Let me begin with the patch of target surface that this binder covers. It runs from the end of a helix through a short loop, across neighbouring strands, and on to a second loop. It is a mixed patch: two glutamates give it negative charge, a proline, a valine and a leucine give it greasy ground, and a pair of asparagines marks a polar edge. The target is the RNA chaperone Hfq from Paenibacillus, possibly a single domain of it; Hfq proteins are best known for helping small RNAs pair with messenger RNAs. The binder is a nanobody, a single antibody domain that meets its target mainly through three loops, CDR1, CDR2 and CDR3.

Everything here, structures and outcomes alike, was computed; no effect I describe has been tested at the bench, and whether any of these designs really binds is unknown.

The target sequence: MNEKNVNVQEYFLNQCRKREIPLKILLKNGVPVSGVLLYFDKFTILIQNNGKQSLLLKNIISTIIPLETIDLPIE
The starting nanobody: EVQLVESGGGLVQPGGSLRLSCAASGFLKESDQMSWVRQAPGKGLEWVSYIYWGVDITNYADSVKGRFTISRDNSKNTLYLQMNSLRAEDTASYYCARKRVGAKYPDVWGQGTLVTVSS

Predicted structure:
């Protein structure tokens, strides 16, 4: 019986924010963006690069690539 | 086992330009944060700028914004600092440093290169 229910998106984003992991982000239209994750909520993420903040709507994101591996809490 | 060696310091007049280099020996991870830190004579350390080794995520101290540009050339394993519009207060020893993701402080430092801005 699995005693942990993991919200993969929430766990992944929270680790990126807590560890300040640099991110490469690919938008659905193919545009790459990059930054460090400052905050996220149900619909958005906020990243920073060169002192500039970008609020990205999650529904325009194709891929989030962390430059450090995220260890999932699954044994 | 990573070593960092800075070069390119020297004497320059106010308003002049200088480019510092930091040659790394050994492997740098894409997630490593590479920084320039300076120390003016008789003063403490002042962080100047950083860049991540695998992605162009940068930041600058307010005192150097618009004048200094950090960059990297991964094929040469080298970090750069382009310094323009130099001022007397930029006089310092300039160090490059590496910080791992999640670390509070850099774990590798270079020996420094001296920049003197004087007429």
């Amino acid at each position: 019986m699995n005693e942990k229910n993991v919200n993969v998106q929430e766990y992944f984003l929270n680790q990126c924010r807590k560890r300040e992991i640099p991110l490469k982000i690919l938008l659905k239209n193919g545009v790459p963006v990059s930054g460090v994750l400052l905050y996220f909520d149900k619909f958005t993420i906020l990243i920073q690069n060169n002192g500039k903040q970008s609020l990205l709507l999650k529904n325009i994101i194709s891929t989030i690539i962390p430059l450090e591996t995220i260890d999932l809490p699954i044994e | 086992e990573v070593q960092l060696v800075e070069s390119g310091g020297g004497l320059v007049q106010p308003g002049g330009s200088l480019r510092l280099s930091c040659a790394a020996s050994g492997f740098l991870k894409e997630s490593d944060q590479m920084s320039w830190v300076r120390q003016a004579p008789g003063k403490g350390l002042e962080w100047v700028s950083y860049i991540y080794w695998g992605v162009d995520i940068t930041n600058y101290a307010d005192s150097v914004k618009g004048r200094f540009t950090i960059s990297r050339d991964n094929s040469k394993n080298t970090l750069y600092l382009q310094m323009n519009s130099l001022r007397a207060e930029d006089t310092a020893s300039y160090y490059c440093a590496r910080k791992r993701v999640g670390a509070k402080y850099p774990d590798v430092w270079g020996q420094g290169t001296l920049v003197t801005v004087s007429s």

Residues are numbered straight along each chain, not by an antibody scheme. In the starting model, CDR1 placed Lys29 and Ser31 near the target's Glu68, with Ser31 also against Leu67. CDR2 supplied most of the contact: Tyr52, Val55 and Ile57 covered greasy ground around the target's Pro22, while the backbone at Asp56 and Thr58 hydrogen-bonded along Asn49 and Asn50. CDR3 added Val101, resting against Glu68. Each candidate was built on the working design, meaning the best predicted so far, and replaced it only if it was predicted to be better.

The first candidate carried Tyr52 to Ile, in CDR2. Per the model, this edit probably lowered affinity for the target, by a plain margin, so the starting sequence remained the working design. The binder's Tyr52 had lain against the target's Pro22 and Val36. Ile52 kept the proline but lost the valine. Isoleucine is greasy too, but it is smaller than tyrosine and has no ring, so lost coverage is a reasonable inference.

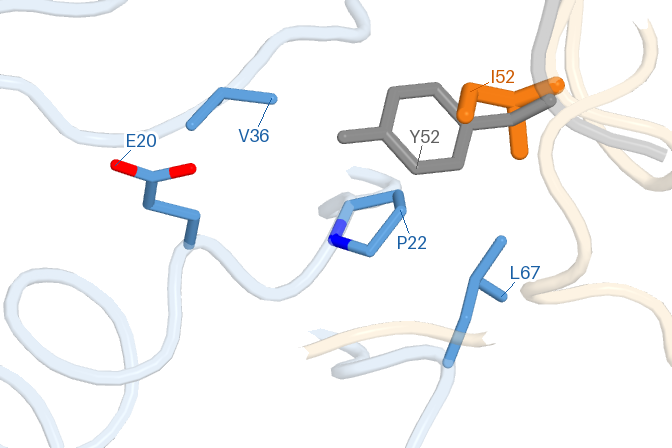
Close-up of Tyr52 to Ile, with the old side chain in gray, the new one in orange, and the target's Glu20, Pro22, Val36 and Leu67 in blue. In every panel, a dashed line is a polar contact in that particular model; the text follows the consensus of the predictions, so the two can differ.

The next candidate paired Ser31 to Ala, in CDR1, with Thr58 to Tyr, in CDR2. After these edits, the predicted affinity for the target was higher, and both were carried forward. Ser31 had touched the target's Leu67 and Glu68 and hydrogen-bonded to the glutamate; Ala31 gave up that bond and settled against Pro22 and Leu67. At position 58 the backbone hydrogen bonds to Asn49 and Asn50 stayed, and the new tyrosine side chain added a hydrogen bond and broad contact with Asn50. The binder's Lys29 lost its salt bridge with Glu68, yet the prediction still improved. Tyrosine can offer both a ring and a polar hydroxyl, which may suit the asparagine, but the two edits came together and the credit cannot be divided.

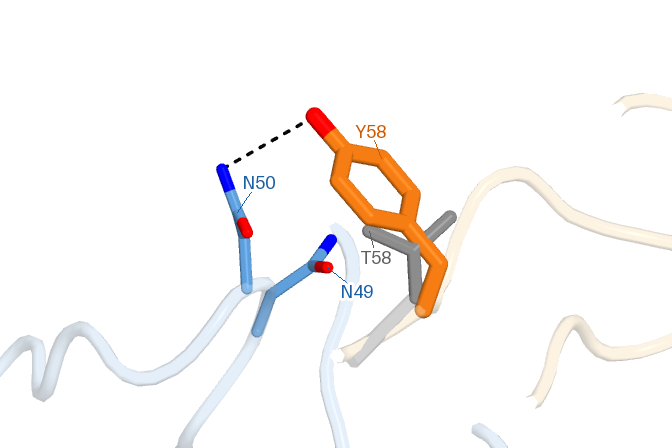
Close-up of Thr58 to Tyr beside the target's Asn49 and Asn50.

The same two positions came up again, this time as Ala31 to Arg with Tyr58 to Asn. This variant's modelled grip on the target was far looser than before, and the working design kept Ala31 and Tyr58. Ala31 had been sitting on Pro22 and Leu67, and Tyr58 on Asn50. For the replacements, the model gave no placement reliable enough to read contacts from. We can say that a small, uncharged side chain became a long, charged one, and that a large aromatic became a small polar one. Which change did more harm is not known.

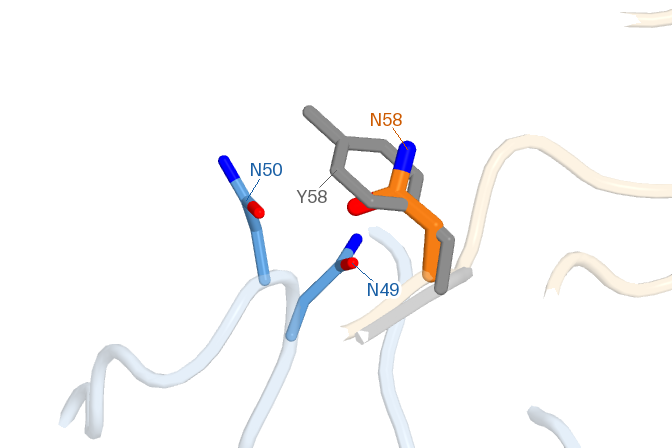
Close-up of Tyr58 to Asn beside the target's Asn49 and Asn50.

Another candidate combined Ile57 to Phe, in CDR2, with Val101 to Leu, in CDR3. It was annotated by the model as strongly affinity-lowering, and neither edit was kept. Ile57 had touched four target residues, Pro22, Ser34, Gly35 and Asn49, while Val101 had rested on Ile21 and Glu68. Both new side chains were greasy, like the old ones, but larger. Crowding is one possible explanation, though the predicted pose was too uncertain to show it, and the pair cannot be separated.

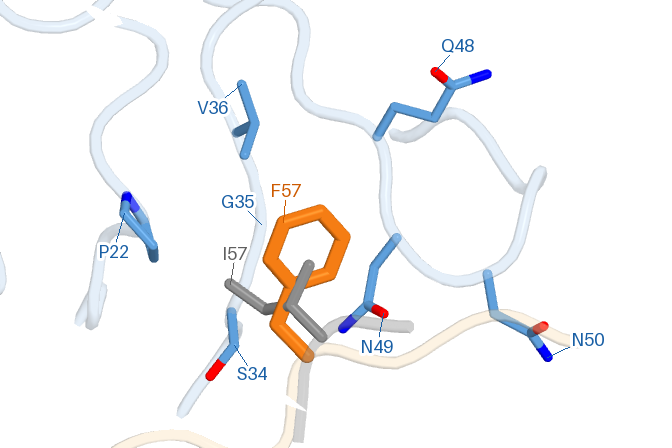
Close-up of Ile57 to Phe, with the target's Pro22, Ser34, Gly35, Val36, Gln48, Asn49 and Asn50.

Position 101 then appeared alone, as Val101 to Pro. Per the model, this edit probably boosted affinity for the target, by a plain margin, and Pro101 joined the working design. The new residue itself touched less: it kept Glu68 and let go of Ile21. The gains lay elsewhere in the binder. Ala31 now reached Glu68, Val55 reached Pro22, and the Tyr52 side chain hydrogen-bonded to the backbone of the target's Glu20. Proline is unusually rigid, so it may have steadied CDR3 in a favourable shape, but that is an inference.

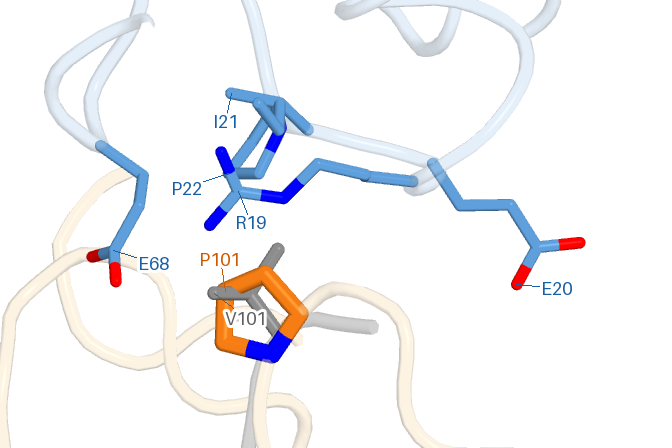
Close-up of Val101 to Pro, with the target's Arg19, Glu20, Ile21, Pro22 and Glu68.

Next came Asn59 to Val, at the far end of CDR2. After this edit, the predicted affinity for the target was far lower, and Asn59 stayed. That is a large effect for a residue that had only grazed the target's Gln48, Asn50 and Gly51. Val59 held no lasting contact there, and the binder's Lys99, over in CDR3, lost its salt bridge with Glu20. Valine cannot hydrogen-bond through its side chain as asparagine can, which may matter in this polar corner. Still, the local contacts alone do not account for the size of the drop.

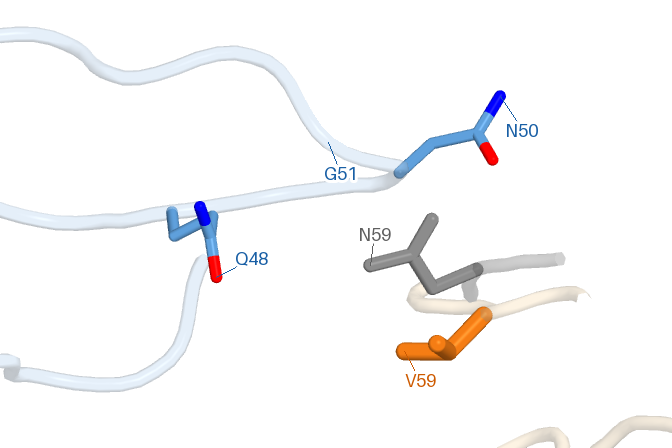
Close-up of Asn59 to Val beside the target's Gln48, Asn50 and Gly51.

Back in CDR3, a candidate changed Pro101 to Ser. Its modelled grip on the target was plainly looser than before, and Pro101 remained. On paper the serine looked busy: it hydrogen-bonded to Glu68 and to the backbone of Arg19, where proline had merely rested against Glu68. But the neighbouring Arg100 of the binder lost its salt bridge with that same glutamate. The likely inference is that the new hydrogen bonds did not make up for the lost charge pairing and for proline's rigidity.

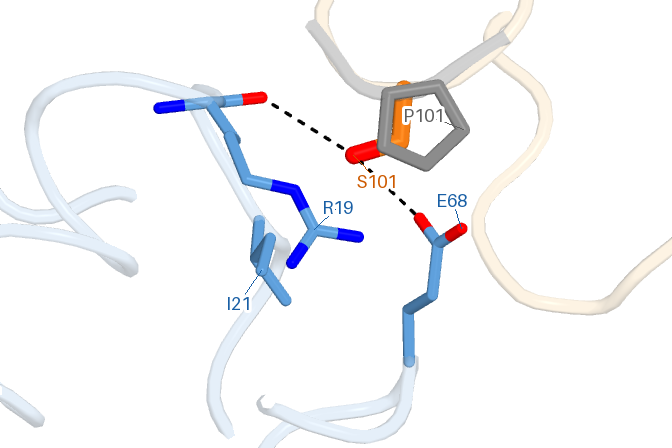
Close-up of Pro101 to Ser, with the target's Arg19, Ile21 and Glu68.

Then Tyr52 to Phe, a change that removes a single hydroxyl group. The variant was annotated as affinity-preserving, again a prediction, and the working design kept its tyrosine. Phe52 lost the hydrogen bond to the backbone of Glu20 but still covered Pro22 and Val36. It seems that the ring's greasy contact counted for more in the model than that hydrogen bond did.

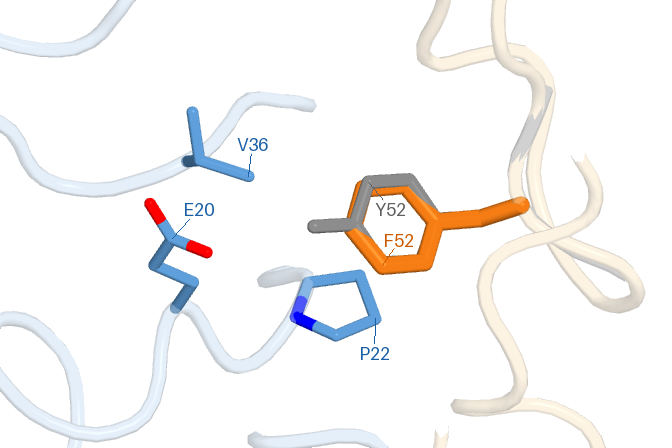
Close-up of Tyr52 to Phe, with the target's Glu20, Pro22 and Val36.

In CDR1, the following candidate changed Gln33 to Arg. Per the model, the edit probably boosted affinity for the target, again by a plain margin, and Arg33 was carried forward. Gln33 had made no lasting contact with the target. Arg33 formed a salt bridge with Glu20. The inference is simple: a positive side chain was placed where it could meet a negative one, at a position that had been contributing nothing visible.

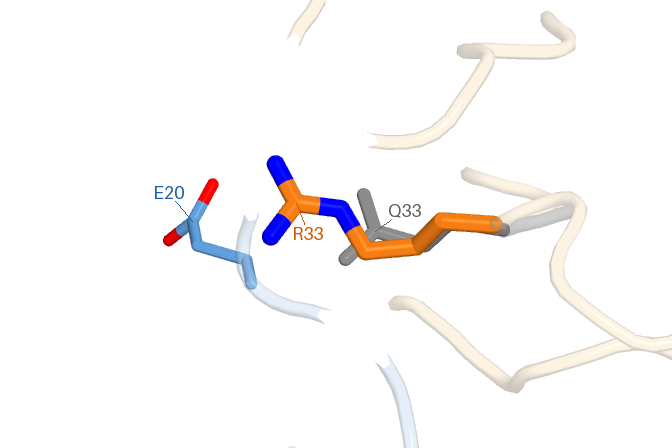
Close-up of Gln33 to Arg beside the target's Glu20.

Position 57 returned, now alone, as Ile57 to Asn. After this edit, the predicted affinity for the target was far lower, and isoleucine stayed. Ile57 had been nestled against Pro22, Ser34, Gly35 and Asn49. Asn57 had just one hydrogen bond to show, to the backbone of Gln48. Around it, Val55 lost Pro22, the backbone at Asp56 lost its hydrogen bond to Asn49, and the backbone at Tyr58 traded its bond to Asn49 for another to Asn50. A polar side chain probably made a poor substitute for a greasy one here.

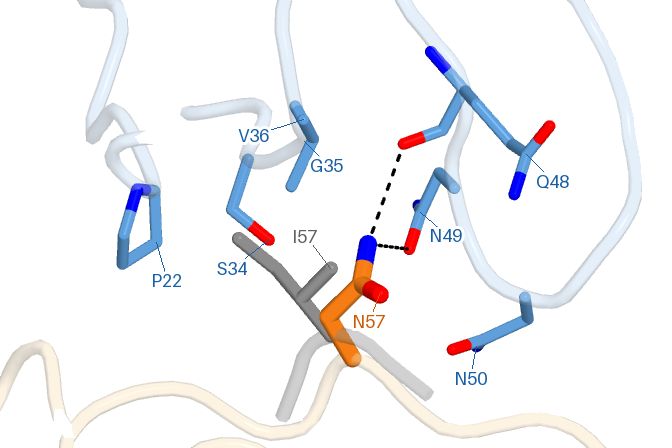
Close-up of Ile57 to Asn, with the target's Pro22, Ser34, Gly35, Val36, Gln48, Asn49 and Asn50.

A candidate with Arg33 to Lys followed. Its grip on the target was predicted to be no tighter or looser than before, so Arg33 stayed in the working design. Lys33 made the same salt bridge with Glu20. Both side chains are long and positively charged, and for this glutamate the model appeared to accept either.

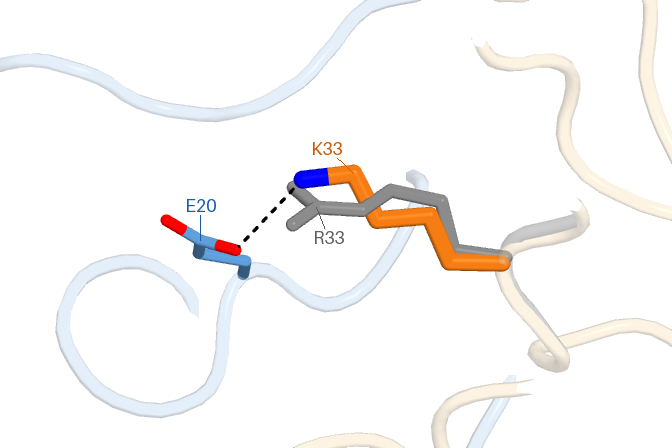
Close-up of Arg33 to Lys beside the target's Glu20.

Tyr52 to Phe was then tried again, now with Arg33 in place. It was once more annotated as affinity-preserving by the model, and tyrosine was retained. The contacts told the same story: the hydrogen bond to the backbone of Glu20 went, while Pro22 and Val36 stayed covered. The new arginine nearby had not made that hydrogen bond any more important to the prediction.

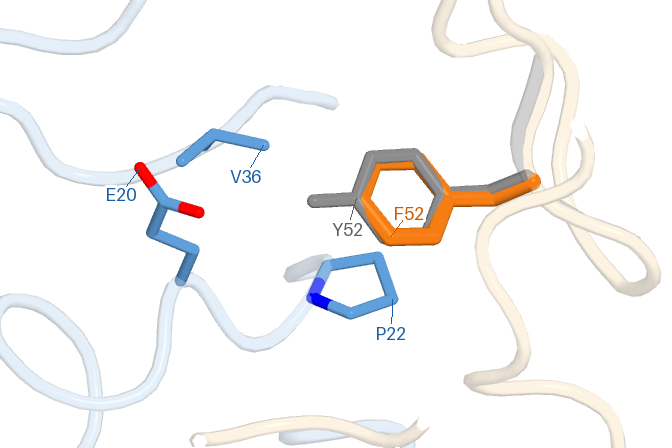
Close-up of Tyr52 to Phe in the later working design, with the target's Glu20, Pro22 and Val36.

The next pair was Val55 to Phe, in CDR2, with Gly102 to Glu, in CDR3. Per the model, these edits together probably lowered affinity for the target by a large margin, and neither was kept. Val55 had touched Pro22, Lys24 and Leu67, and Gly102 had hydrogen-bonded, backbone to backbone, with Arg19. The model could not place either new side chain with confidence. Both were much bulkier than what they replaced, so crowding is plausible, but nothing shows which edit was to blame.

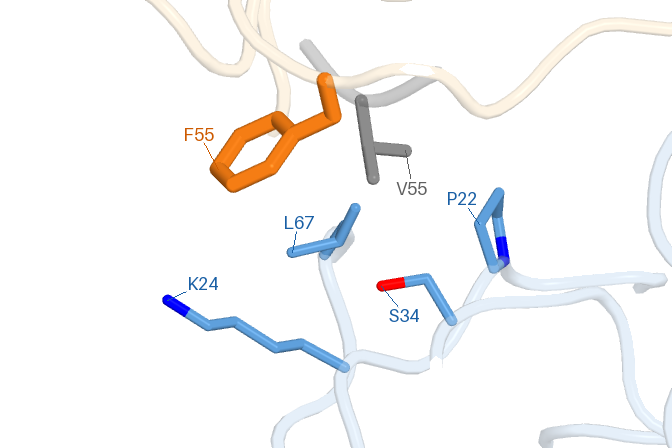
Close-up of Val55 to Phe, with the target's Pro22, Lys24, Ser34 and Leu67.

Tyr52 to Asn came next. After this edit, the predicted affinity for the target was plainly lower, and tyrosine held its place. Asn52 still touched Pro22 but lost Val36 and the hydrogen bond to the backbone of Glu20, and nearby Val55 let go of Pro22. Since phenylalanine had lost that same hydrogen bond without any predicted penalty, the missing greasy contact is the likelier cause.

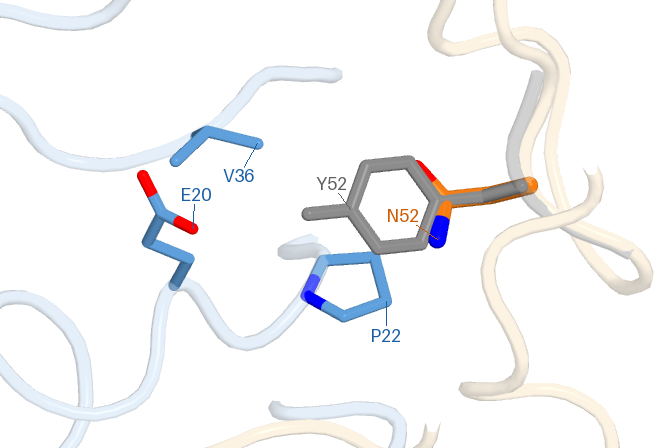
Close-up of Tyr52 to Asn, with the target's Glu20, Pro22 and Val36.

A further candidate joined Tyr52 to Trp with Asp56 to Gln, both in CDR2. Its modelled grip on the target was plainly looser than before, and both original residues stayed. Trp52 still covered Pro22 and Val36, losing only the hydrogen bond to Glu20's backbone. Position 56 kept its hydrogen bond to Asn49, which comes from the binder's backbone rather than its side chain. So the contacts do not really explain this result, and the two edits cannot be told apart.

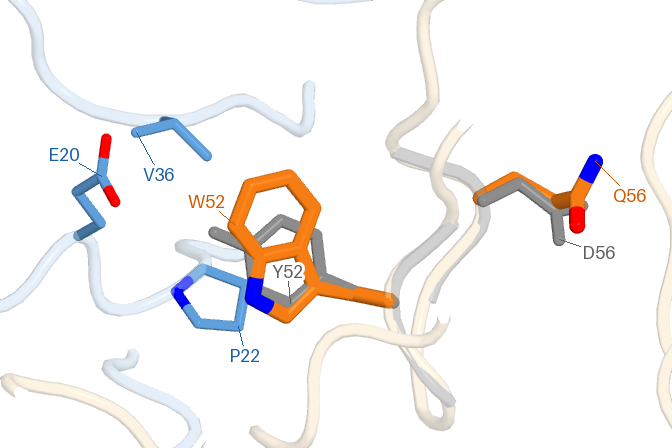
Close-up of Tyr52 to Trp and Asp56 to Gln, with the target's Glu20, Pro22 and Val36.

Arg33 to Asn was then combined with Pro101 to Ala. The variant was annotated as affinity-lowering, a plain drop by the model's reckoning, and the working design was unchanged. Asn33, shorter and uncharged, had no lasting contact with the target, so the salt bridge with Glu20 was gone. Ala101 still lay against Glu68, but Arg100 lost its salt bridge there, just as it had with serine at 101. Either loss could have contributed.

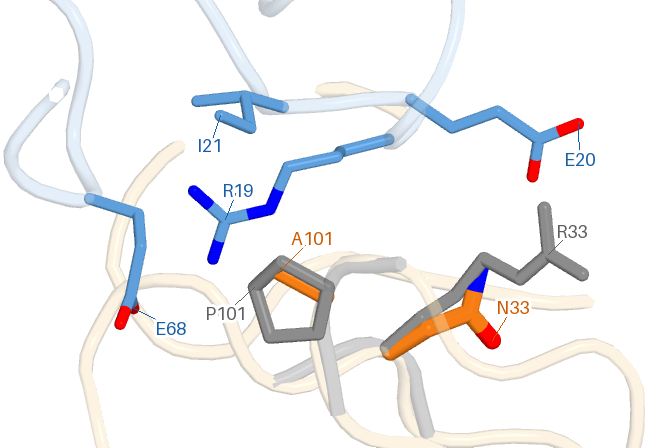
Close-up of Pro101 to Ala and Arg33 to Asn, with the target's Arg19, Glu20, Ile21 and Glu68.

Another pair put Arg33 to Gly alongside Tyr58 to Arg. Per the model, these edits probably lowered affinity for the target by a large margin, and neither was adopted. Gly33 has no side chain with which to meet Glu20. Arg58 kept the backbone hydrogen bonds to Asn49 and Asn50 but lost the tyrosine's own hydrogen bond and contact with Asn50, and Val55 dropped Pro22. Losing a charge pair and an aromatic contact together may explain the fall, though not how much each mattered.

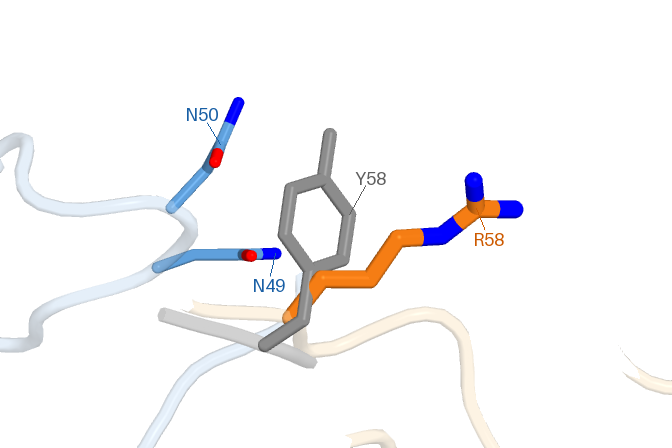
Close-up of Tyr58 to Arg beside the target's Asn49 and Asn50.

Then came Ala31 to Gly with Asn59 to Asp. After these edits, the predicted affinity for the target was far lower, and the working design stood. Ala31 had rested on Pro22, Leu67 and Glu68; Gly31 only brushed the first two. Asn59 had used its side chain to hydrogen-bond to the backbone of Gly51, and Asp59 merely skimmed that area. Asparagine and aspartate are close in size, but aspartate is negatively charged, which may have suited this spot less well. The shares of the two edits remain unknown.

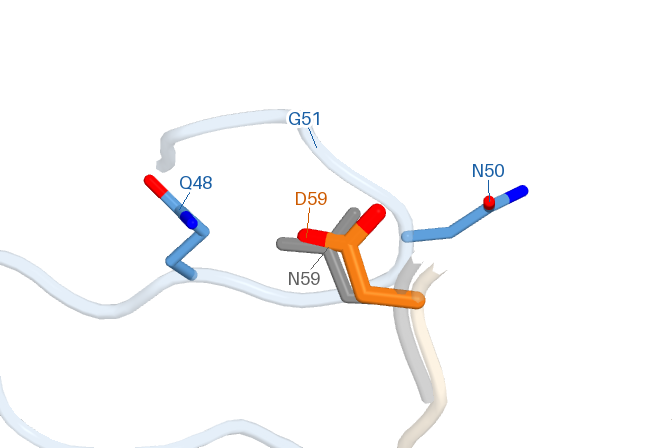
Close-up of Asn59 to Asp beside the target's Gln48, Asn50 and Gly51.

That was the last candidate, and the best design overall was the one carrying Ser31 to Ala, Gln33 to Arg, Thr58 to Tyr and Val101 to Pro. Its predicted affinity was far higher than the starting nanobody's, and the model was confident of its interface.

The final sequence: EVQLVESGGGLVQPGGSLRLSCAASGFLKEADRMSWVRQAPGKGLEWVSYIYWGVDIYNYADSVKGRFTISRDNSKNTLYLQMNSLRAEDTASYYCARKRPGAKYPDVWGQGTLVTVSS

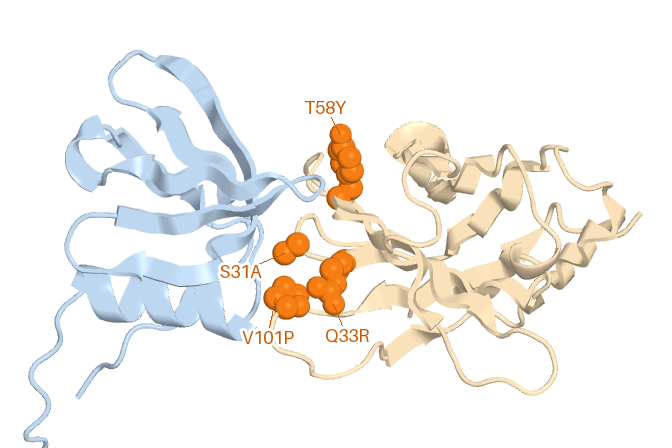
The whole final complex, with the target in pale blue, the binder in pale orange, and the side chains that differ from the start as orange spheres.

So what do the predictions say this target wants? First, greasy side chains of the right size at the centre of CDR2. At 52 they favor an aromatic ring over Pro22 and Val36: tyrosine and phenylalanine scored alike, while isoleucine and asparagine fell behind. Tryptophan is in doubt, because it was tried only alongside another edit. At 57 they favor isoleucine; asparagine did badly alone, and phenylalanine did badly in company. Val55 is best left alone, with the caution that its one replacement was also part of a pair.

Second, positive charge opposite the glutamates. At 33, arginine or lysine can meet Glu20, and the candidates that lost this charge were predicted worse, though always with a second edit present. Arg100 pairs with Glu68, and that pairing vanished both times Pro101 was replaced. Proline is the favored residue at 101: serine alone was worse, and alanine was worse in a pair.

Third, a careful fit along the polar edge. Tyr58 is favored beside Asn50, and Asn59 near Gly51, where valine alone was costly. At 31, small alanine sat in the best design, while arginine and glycine appeared only in pairs that did far worse.

What to avoid, then, is a polar side chain in the greasy centre, the loss of positive charge facing Glu20, and the assumption that more hydrogen bonds mean a better binder. Serine at 101 gained two and was still predicted worse; phenylalanine at 52 lost one and was predicted to hold just as well.